The target is the DUF2513 domain-containing protein from Agrobacterium, possibly one domain of a longer chain. The binder is an 89-residue minibinder. Structures and outcomes alike were computed, not measured, so experiments could tell a different story.

Target sequence: MRRDMDLIRALLLRFEKLHQTIGTILFELDDKDLQFEDYDPLVVAAHIRLMAEGRLIDAKVTGQGATMLNGITWAGHDFLDSVRDDRIWAKTKEGLHEAGGFTLDLAKALAKGLLKKQLENLTGVSIDI

Starting design: SRFERLKKEIYKLFSKIEIKVEKKESKEDIIKFFKEEFKKIAKKFKLSPFDVDLIIDMFEELVTSQSYKEILKLLDKFRKIVIKILESQ

Here is the predicted structure of the unmutated complex.
Amino acid sequence: MRRDMDLIRALLLRFEKLHQTIGTILFELDDKDLQFEDYDPLVVAAHIRLMAEGRLIDAKVTGQGATMLNGITWAGHDFLDSVRDDRIWAKTKEGLHEAGGFTLDLAKALAKGLLKKQLENLTGVSIDI
Amino acid sequence: SRFERLKKEIYKLFSKIEIKVEKKESKEDIIKFFKEEFKKIAKKFKLSPFDVDLIIDMFEELVTSQSYKEILKLLDKFRKIVIKILESQ
């Protein structure tokens, strides 16, 4: 299964909204809070497992697709903040398609560069990030 | 069936856990009790060591990260997750 970066971003946004306090959230495979239009629940669960392996989230996923979510990691928050803005995300995806590939590091670096340019245009201040 | 007997043992274990959580027994004692009793069930029904380790790890994390009140709210859903793991063997 190829990683879907739109789904990864959507999952991070969803988990941020749901996980407002310290603690564990349990999701069954078919929980309403894990339903995403156009995505099979098993594909969603597989992405959650990949995100946990990639240390974007602190979670365990069972073979049946149930999830124990403990939170978003610092690295997961850092990535999400880089791509949170819809315009930045759209341009990041365009840049990734032109580069012929995707990694989290490349997406984050590109998104940070686009954010820097946007902030410099708005403020007139040179930003070093 | 063999699976129905397993489910019965799991329900009994979780009922005892619920009582211990309601009484606010120490989290260390609750975790130890679950590990010991679940391993007995695992041996009796020859459960996969991978599934056994996963279930124990999830239980330990659930108990240590939550208040007693929140643990009580999560036990039913966790039991359902455990049963689904064991059913797919």
């Amino acid at each position: 299964m190829r990683r879907d970066m739109d789904l990864i971003r959507a999952l991070l946004l969803r988990f941020e909204k749901l996980h407002q306090t310290i603690g564990t959230i349990l999701f069954e495979l078919d929980d309403k809070d894990l339903q995403f239009e156009d995505y099979d629940p098993l594909v969603v669960a597989a992405h959650i497992r990949l995100m946990a392996e990639g240390r974007l989230i602190d979670a365990k996923v069972t073979g049946q697709g149930a999830t124990m979510l403990n939170g978003i990691t610092w690295a997961g928050h850092d990535f999400l903040d880089s791509v949170r803005d819809d315009r930045i995300w759209a341009k990041t995806k365009e840049g990734l398609h032109e580069a012929g590939g995707f990694t989290l590091d490349l997406a984050k670096a590109l998104a940070k560069g686009l954010l820097k340019k946007q902030l410099e245009n708005l403020t007139g201040v040179s930003i070093d990030i | 069936s063999r699976f129905e007997r397993l489910k019965k043992e799991i329900y009994k274990l979780f009922s005892k856990i619920e009582i211990k959580v309601e009484k606010k027994e120490s989290k260390e004692d609750i975790i130890k009790f679950f590990k010991e009793e679940f391993k007995k069930i695992a041996k009796k029904f020859k459960l996969s060591p991978f599934d056994v380790d996963l279930i124990i790890d999830m239980f330990e994390e659930l108990v240590t990260s939550q208040s007693y009140k929140e643990i009580l709210k999560l036990l039913d859903k966790f039991r359902k997750i455990v049963i689904k793991i064991l059913e797919s063997q």

The starting design met the target with helices 3 and 4 and the loop after helix 3. Its partner surface was made of strands carrying target residues L26, K60, T62, A66, M68 and N70, with loops supplying G23, T24, E28, D31 and Q64. On helix 3, binder L54, M58 and L62 lay against T62 and M68, while E61 formed a salt bridge with K60 and a hydrogen bond with N70, despite sitting near the like-charged D58. On helix 4, binder L74, F78 and I81 covered L26, flanked by K77 and K84, which paired with target acids. I85 and S88 reached the T62 and Q64 end. This design was the first template; each mutation below was made on the template of its round.

**Round 1: M58L/I85L**

M58, on helix 3, packed against target T62 and M68; I85, on helix 4, against T62 and Q64. Both mutations kept the side chains nonpolar. Predicted interface of M58L/I85L against the target: likely far worse than the template's, so the template stayed. The model gave no reliable placement for either leucine. Changed side-chain shape may have upset the packing, but the pair cannot be split into separate effects.

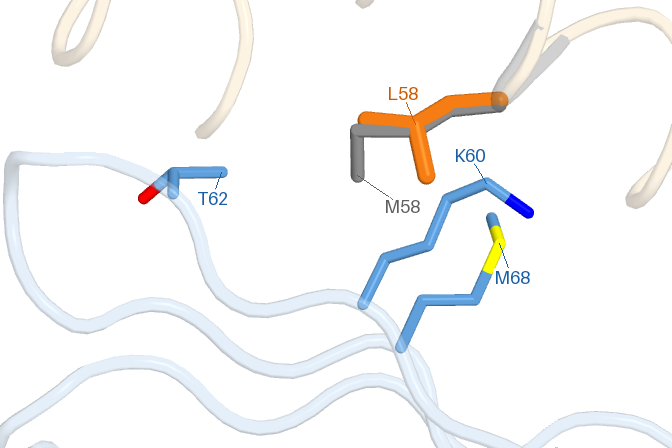
M58L, with the old side chain in gray, the new one in orange and target residues K60, T62 and M68 in blue. These views use one predicted model apiece and draw its polar contacts as dashes; the text counts only contacts that most of the models share.

**Round 2: K84L**

K84, on helix 4, formed a salt bridge with target E28. Leucine is nonpolar and carries no charge. So here's the deal with K84L: it was predicted to bind the target much worse, and the template was kept. No trustworthy contacts could be read for L84. Losing the positive charge opposite E28 is the likely reason.

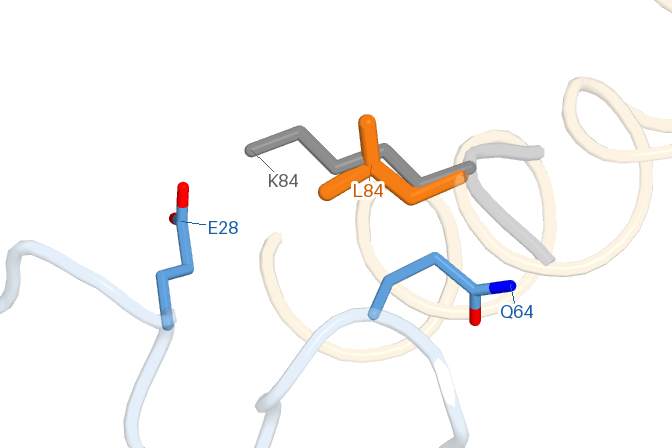
K84L beside target residues E28 and Q64.

**Round 3: I81Y**

I81, on helix 4, packed against target L26 and A66. Tyrosine brought a larger, aromatic side chain with a polar hydroxyl. In our computational screen, I81Y was predicted to weaken binding by a wide margin; the template did not change. The placement of Y81 was too uncertain to interpret. The extra bulk probably fitted poorly where a mid-sized nonpolar residue had been.

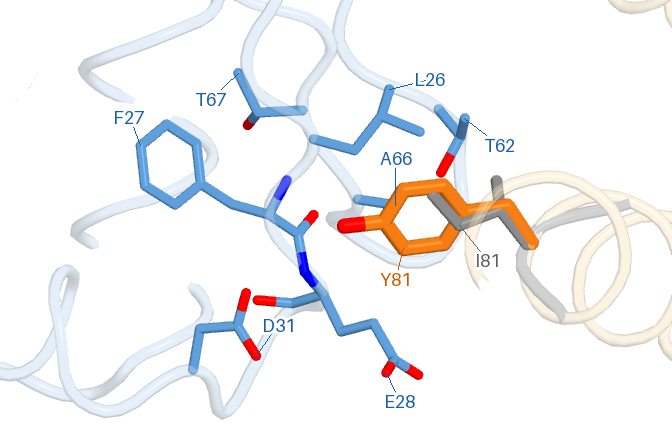
I81Y, laid onto the template's pose, near target residues L26, F27, E28, D31, T62, A66 and T67.

**Round 4: K77W**

K77, on helix 4, did several jobs: it hydrogen-bonded to the backbone of target L26, packed on L26 and E28, and formed a salt bridge with D31. The mutation was K77W, a large aromatic in place of a flexible, charged chain. Its modelled effect on the binder's hold on the target: much looser. The template stood. W77 had no dependable pose, but tryptophan cannot replace the lysine's charge near E28 and D31, which likely mattered.

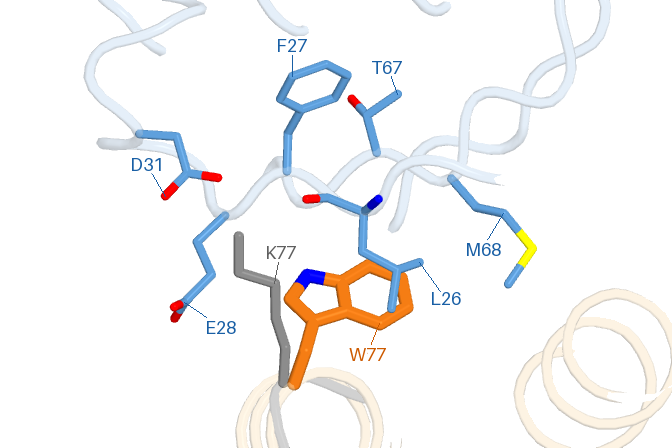
K77W, laid onto the template's pose, near target residues L26, F27, E28, D31, T67 and M68.

**Round 5: S65L**

S65, on helix 3, made a hydrogen bond to target T24. Leucine gave up that polar group for a larger, nonpolar side chain. Predicted interface of S65L against the target: likely better than the template's, and S65L became the new template. L65 packed on target N70, while binder E61 and L62 no longer packed on M68. Added nonpolar bulk may have helped, though the listed contacts, some gained and some lost, do not settle it.

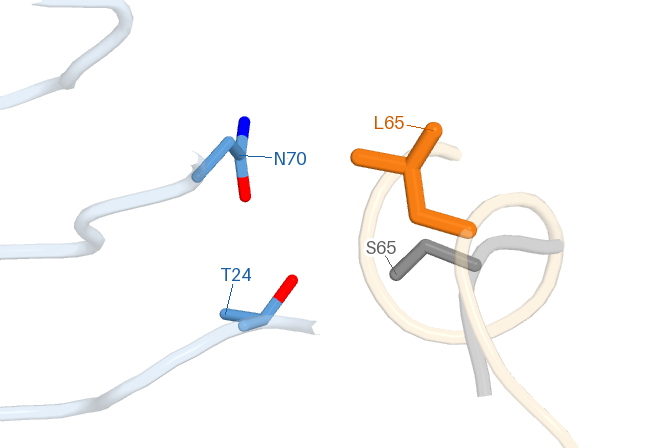
S65L beside target residues T24 and N70.

**Round 6: M58R**

M58 still packed on target T62 and M68. Arginine kept the length but added a positive charge. So here's the deal with M58R: it was expected to bind the target much worse, and S65L remained the template. R58 could not be placed with confidence. A charge beside nonpolar M68, and not far from the positive K60, is a plausible cause.

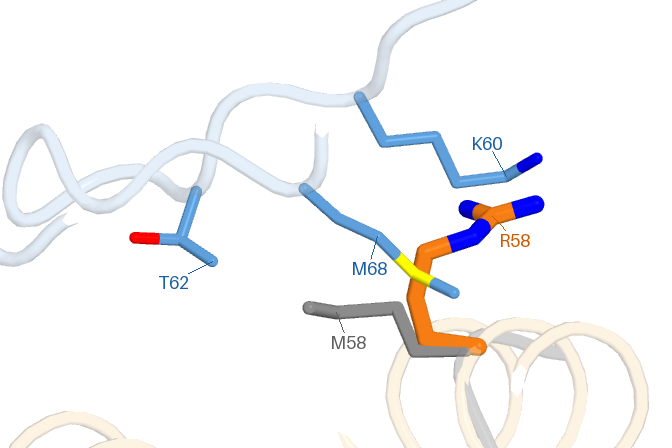
M58R, laid onto the template's pose, near target residues K60, T62 and M68.

**Round 7: E61R/L74H**

E61, on helix 3, held a salt bridge with target K60 and a hydrogen bond to N70, with D58 close by. L74, on helix 4, packed on L26. In our computational screen, E61R/L74H was predicted to weaken binding severely, and the template was unchanged. R61 paired with target D58 but now sat near the like-charged K60. H74 made only faint contact with T24 and L26, and binder Q66 lost a hydrogen bond to T24. The reversed charge and the less nonpolar histidine could each have contributed; the round cannot say how much.

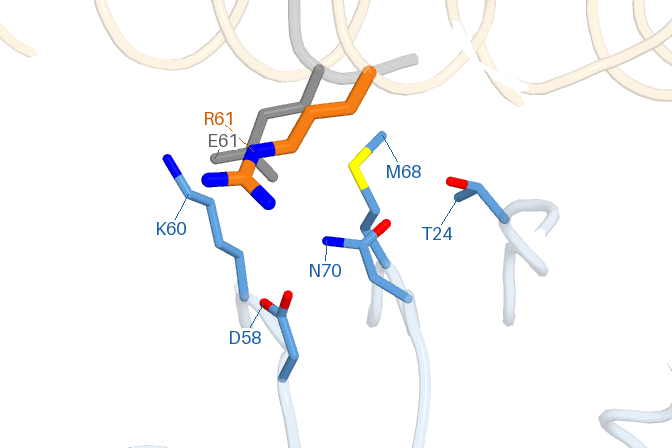
E61R beside target residues T24, D58, K60, M68 and N70.

**Round 8: E61Y**

The same E61, with its K60 salt bridge and N70 hydrogen bond, was changed to tyrosine, aromatic and uncharged. Its modelled effect on the binder's hold on the target: looser, though not drastically. The template carried on. Y61 packed on target K60, binder D57 picked up a salt bridge with K60, and L62 packed on M68. These gains apparently did not make up for E61's lost charge and hydrogen bond.

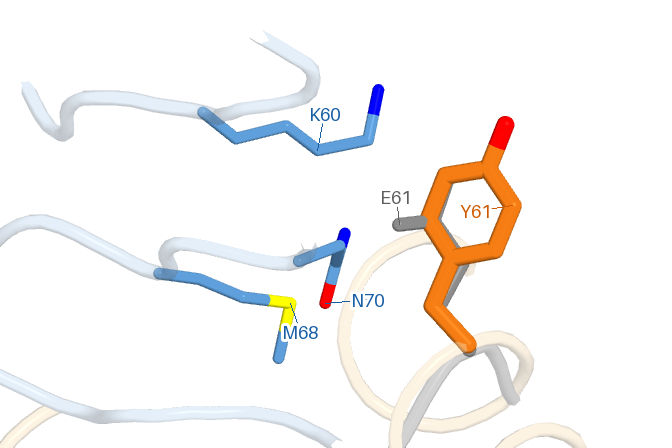
E61Y beside target residues K60, M68 and N70.

**Round 9: L54F/Q66E**

L54, on helix 3, lightly touched target K60 and T62. Q66, in the loop, packed on G23 and T24 and hydrogen-bonded to T24, including its backbone. Predicted interface of L54F/Q66E against the target: likely far worse than the template's, which was retained. F54 packed more fully on K60 and T62, and E66 kept every contact Q66 had made. The contacts therefore do not explain the result, and neither mutation can be singled out.

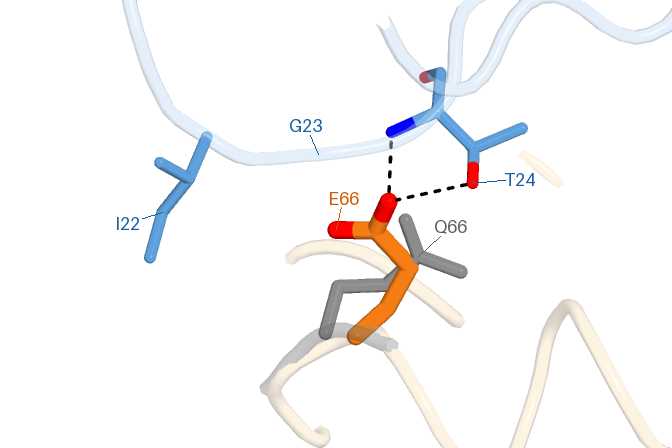
Q66E beside target residues I22, G23 and T24.

**Round 10: L62Y**

L62, on helix 3, made slight contact with target L26 and M68. Tyrosine was larger and partly polar. So here's the deal with L62Y: it was predicted to bind the target much worse, so the template held. Y62's position was not modelled reliably. Its size is the likeliest problem at a spot that had held a compact nonpolar side chain.

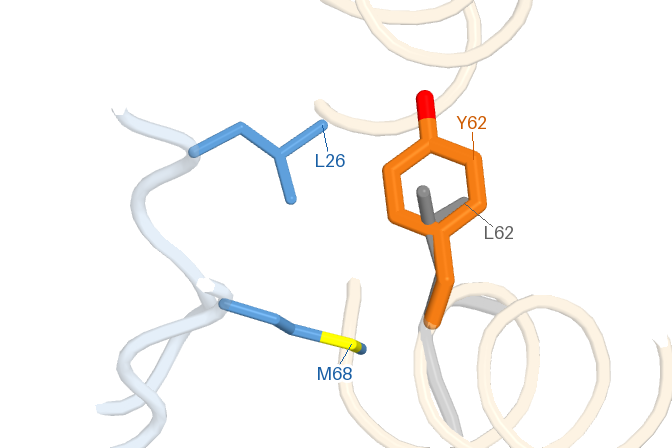
L62Y, laid onto the template's pose, near target residues L26 and M68.

**Round 11: F78A**

F78, on helix 4, packed its aromatic ring on target L26. Alanine removed nearly all of that side chain. In our computational screen, F78A was predicted to weaken binding greatly, and the template stayed in place. No contacts could be assigned to A78 with confidence. Loss of nonpolar bulk is the simplest explanation.

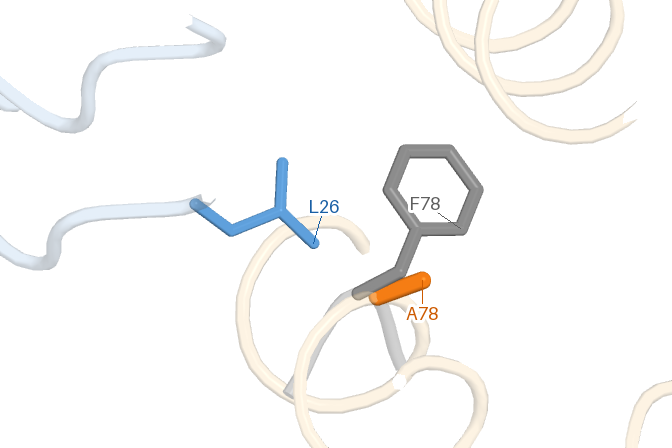
F78A, laid onto the template's pose, near target residue L26.

**Round 12: K84V**

K84 and its salt bridge with target E28 came up again, this time with valine, shorter and uncharged. The modelled effect of K84V on the binder's hold on the target: much looser. The template was not replaced. V84 packed on target Q64, but the salt bridge was gone. As with K84L, the missing positive charge probably counted most.

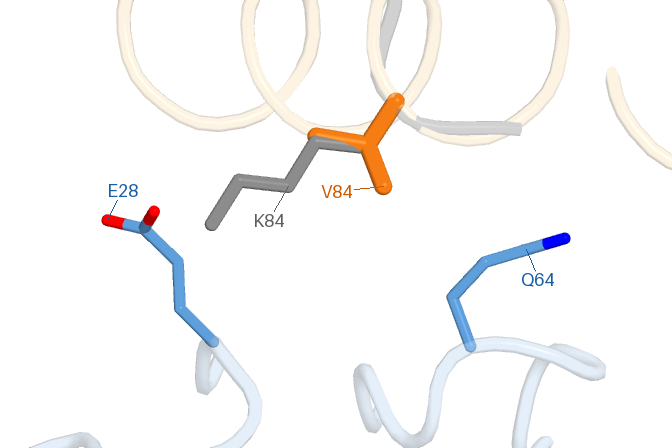
K84V beside target residues E28 and Q64.

**Round 13: M58V**

M58, packed on target T62 and M68, became valine, also nonpolar but shorter and branched. Predicted interface of M58V against the target: likely far worse than the template's, and nothing was carried forward. V58 lacked a credible pose. Valine is probably too short to cover what methionine covered.

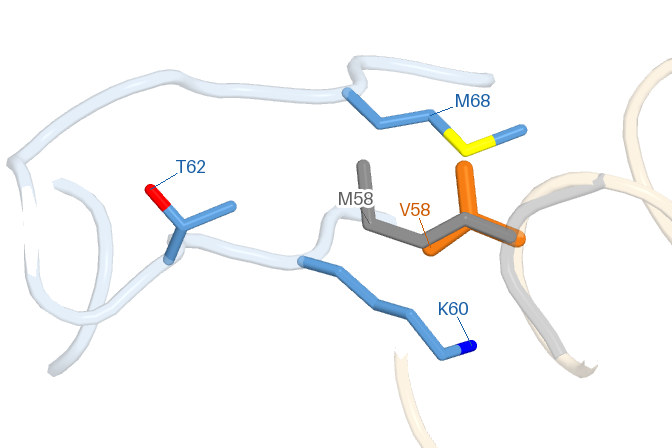
M58V, laid onto the template's pose, near target residues K60, T62 and M68.

**Round 14: E61D/Q66N**

E61 held target K60 and N70; Q66 held G23 and T24. Both mutations shortened the side chain by one carbon while keeping its chemistry. So here's the deal with E61D/Q66N: it was predicted to bind the target better, and it became the new template. D61 and N66 kept all the listed contacts of the residues they replaced. Elsewhere, binder M58 gained packing on K60 and L62 on M68, while F78 lost its packing on L26. A slightly closer fit may be the reason, but the two mutations were not tested apart.

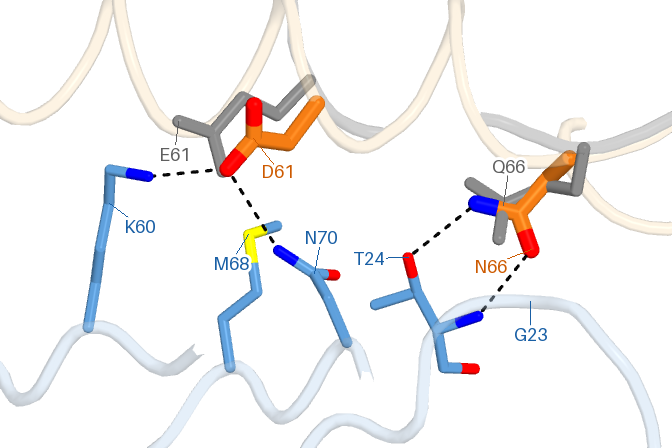
E61D/Q66N beside target residues G23, T24, K60, M68 and N70.

**Round 15: F78Q**

In this template, F78 packed on target M68. Glutamine replaced the aromatic ring with a polar, uncharged chain. In our computational screen, F78Q was predicted to weaken binding by a large amount; the template remained E61D/Q66N on top of S65L. Q78 had no firm placement. Like alanine, glutamine lacks phenylalanine's large nonpolar surface, which likely explains both results.

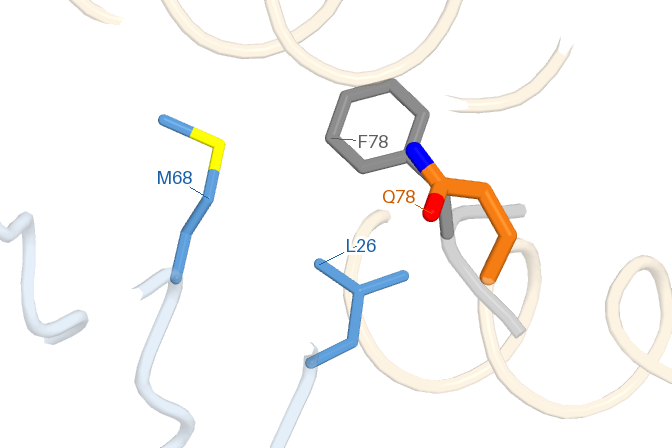
F78Q beside target residues L26 and M68.

**Round 16: I81K**

I81 packed on target L26 and A66. Lysine brought length and a positive charge. The modelled effect of I81K on the binder's hold on the target: much looser, leaving the template as it was. K81 packed on L26 and formed a salt bridge with E28, but contact with A66 was lost, and neighboring K77 lost its packing on E28 and its salt bridge with D31. The new lysine probably competed with K77 for the same acidic patch.

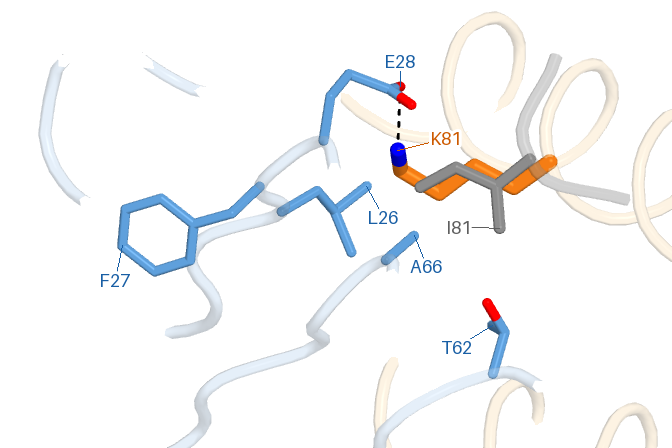
I81K beside target residues L26, F27, E28, T62 and A66.

**Round 17: I85E**

I85, near the end of helix 4, packed on target T62. Glutamate replaced a nonpolar side chain with a negatively charged one. Predicted interface of I85E against the target: likely better than the template's, so I85E was carried forward. E85 hydrogen-bonded to T62 and to the backbone of G63 and Q64, and packed on T62 and G63; binder S88 also packed on Q64. A polar side chain probably suited this polar stretch better.

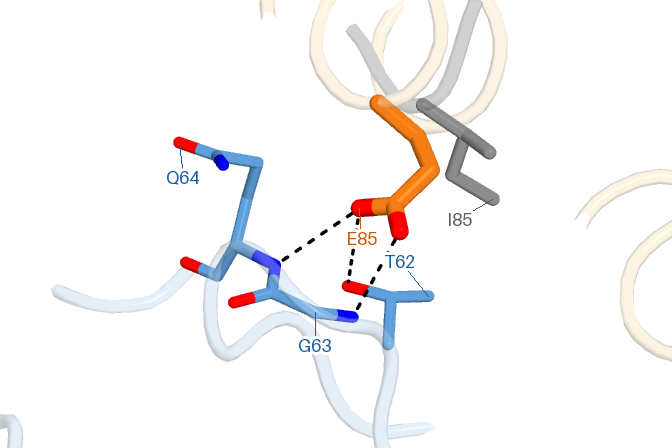
I85E beside target residues T62, G63 and Q64.

**Where the design ended**

The overall best design was the one from round 17, carrying S65L/E61D/Q66N/I85E. It was predicted to be far better than the starting design, with a confidently modelled interface.

Final design: SRFERLKKEIYKLFSKIEIKVEKKESKEDIIKFFKEEFKKIAKKFKLSPFDVDLIIDMFEDLVTLNSYKEILKLLDKFRKIVIKELESQ

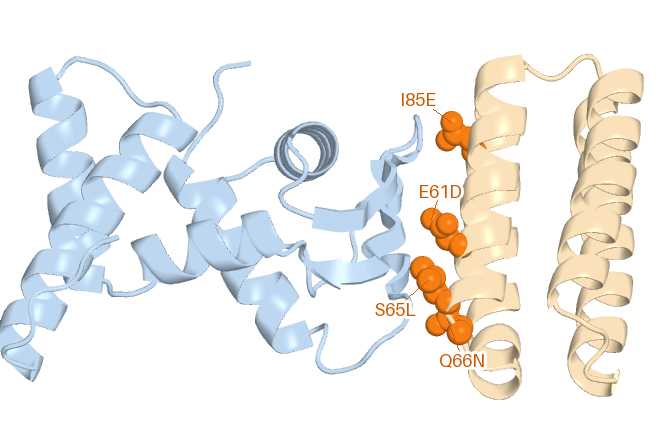
The whole final complex, with the target in pale blue, the binder in pale orange and the side chains that differ from the start as orange spheres.

**What this target wants from a binder**

The predictions favor a nonpolar center with charged and polar contacts around it. On helix 3, they favor methionine at 58, against target K60, T62 and M68: arginine and valine both fared much worse, and leucine did too, though only alongside I85L. Leucine at 62 was preferred to tyrosine, and leucine at 65 to serine. On helix 4, position 81 wants a mid-sized nonpolar residue against L26 and A66, not tyrosine or lysine. Position 78 wants phenylalanine, although its target contacts shifted between templates and none is listed in the final model; it may also support the binder's own fold.

Charge should match its surroundings. An acid at 61 suits K60 and N70; tyrosine there was worse, and arginine failed in a pair. Aspartate did well, but only together with Q66N. Lysine is favored at 77, facing E28 and D31, and at 84, where both nonpolar replacements did much worse, even though the final model no longer lists K84's salt bridge with E28. At 85, glutamate suits T62, G63 and Q64.

Position 66 calls for a small polar side chain that can reach G23 and T24, with asparagine the current choice. Leucine at 54 and 74 is best left alone for now, since the alternatives were tried only in pairs. Above all, the predictions advise against oversized aromatics in the helix contacts, against removing the lysines that face the target's acids, and against judging a mutation by its own new contacts alone.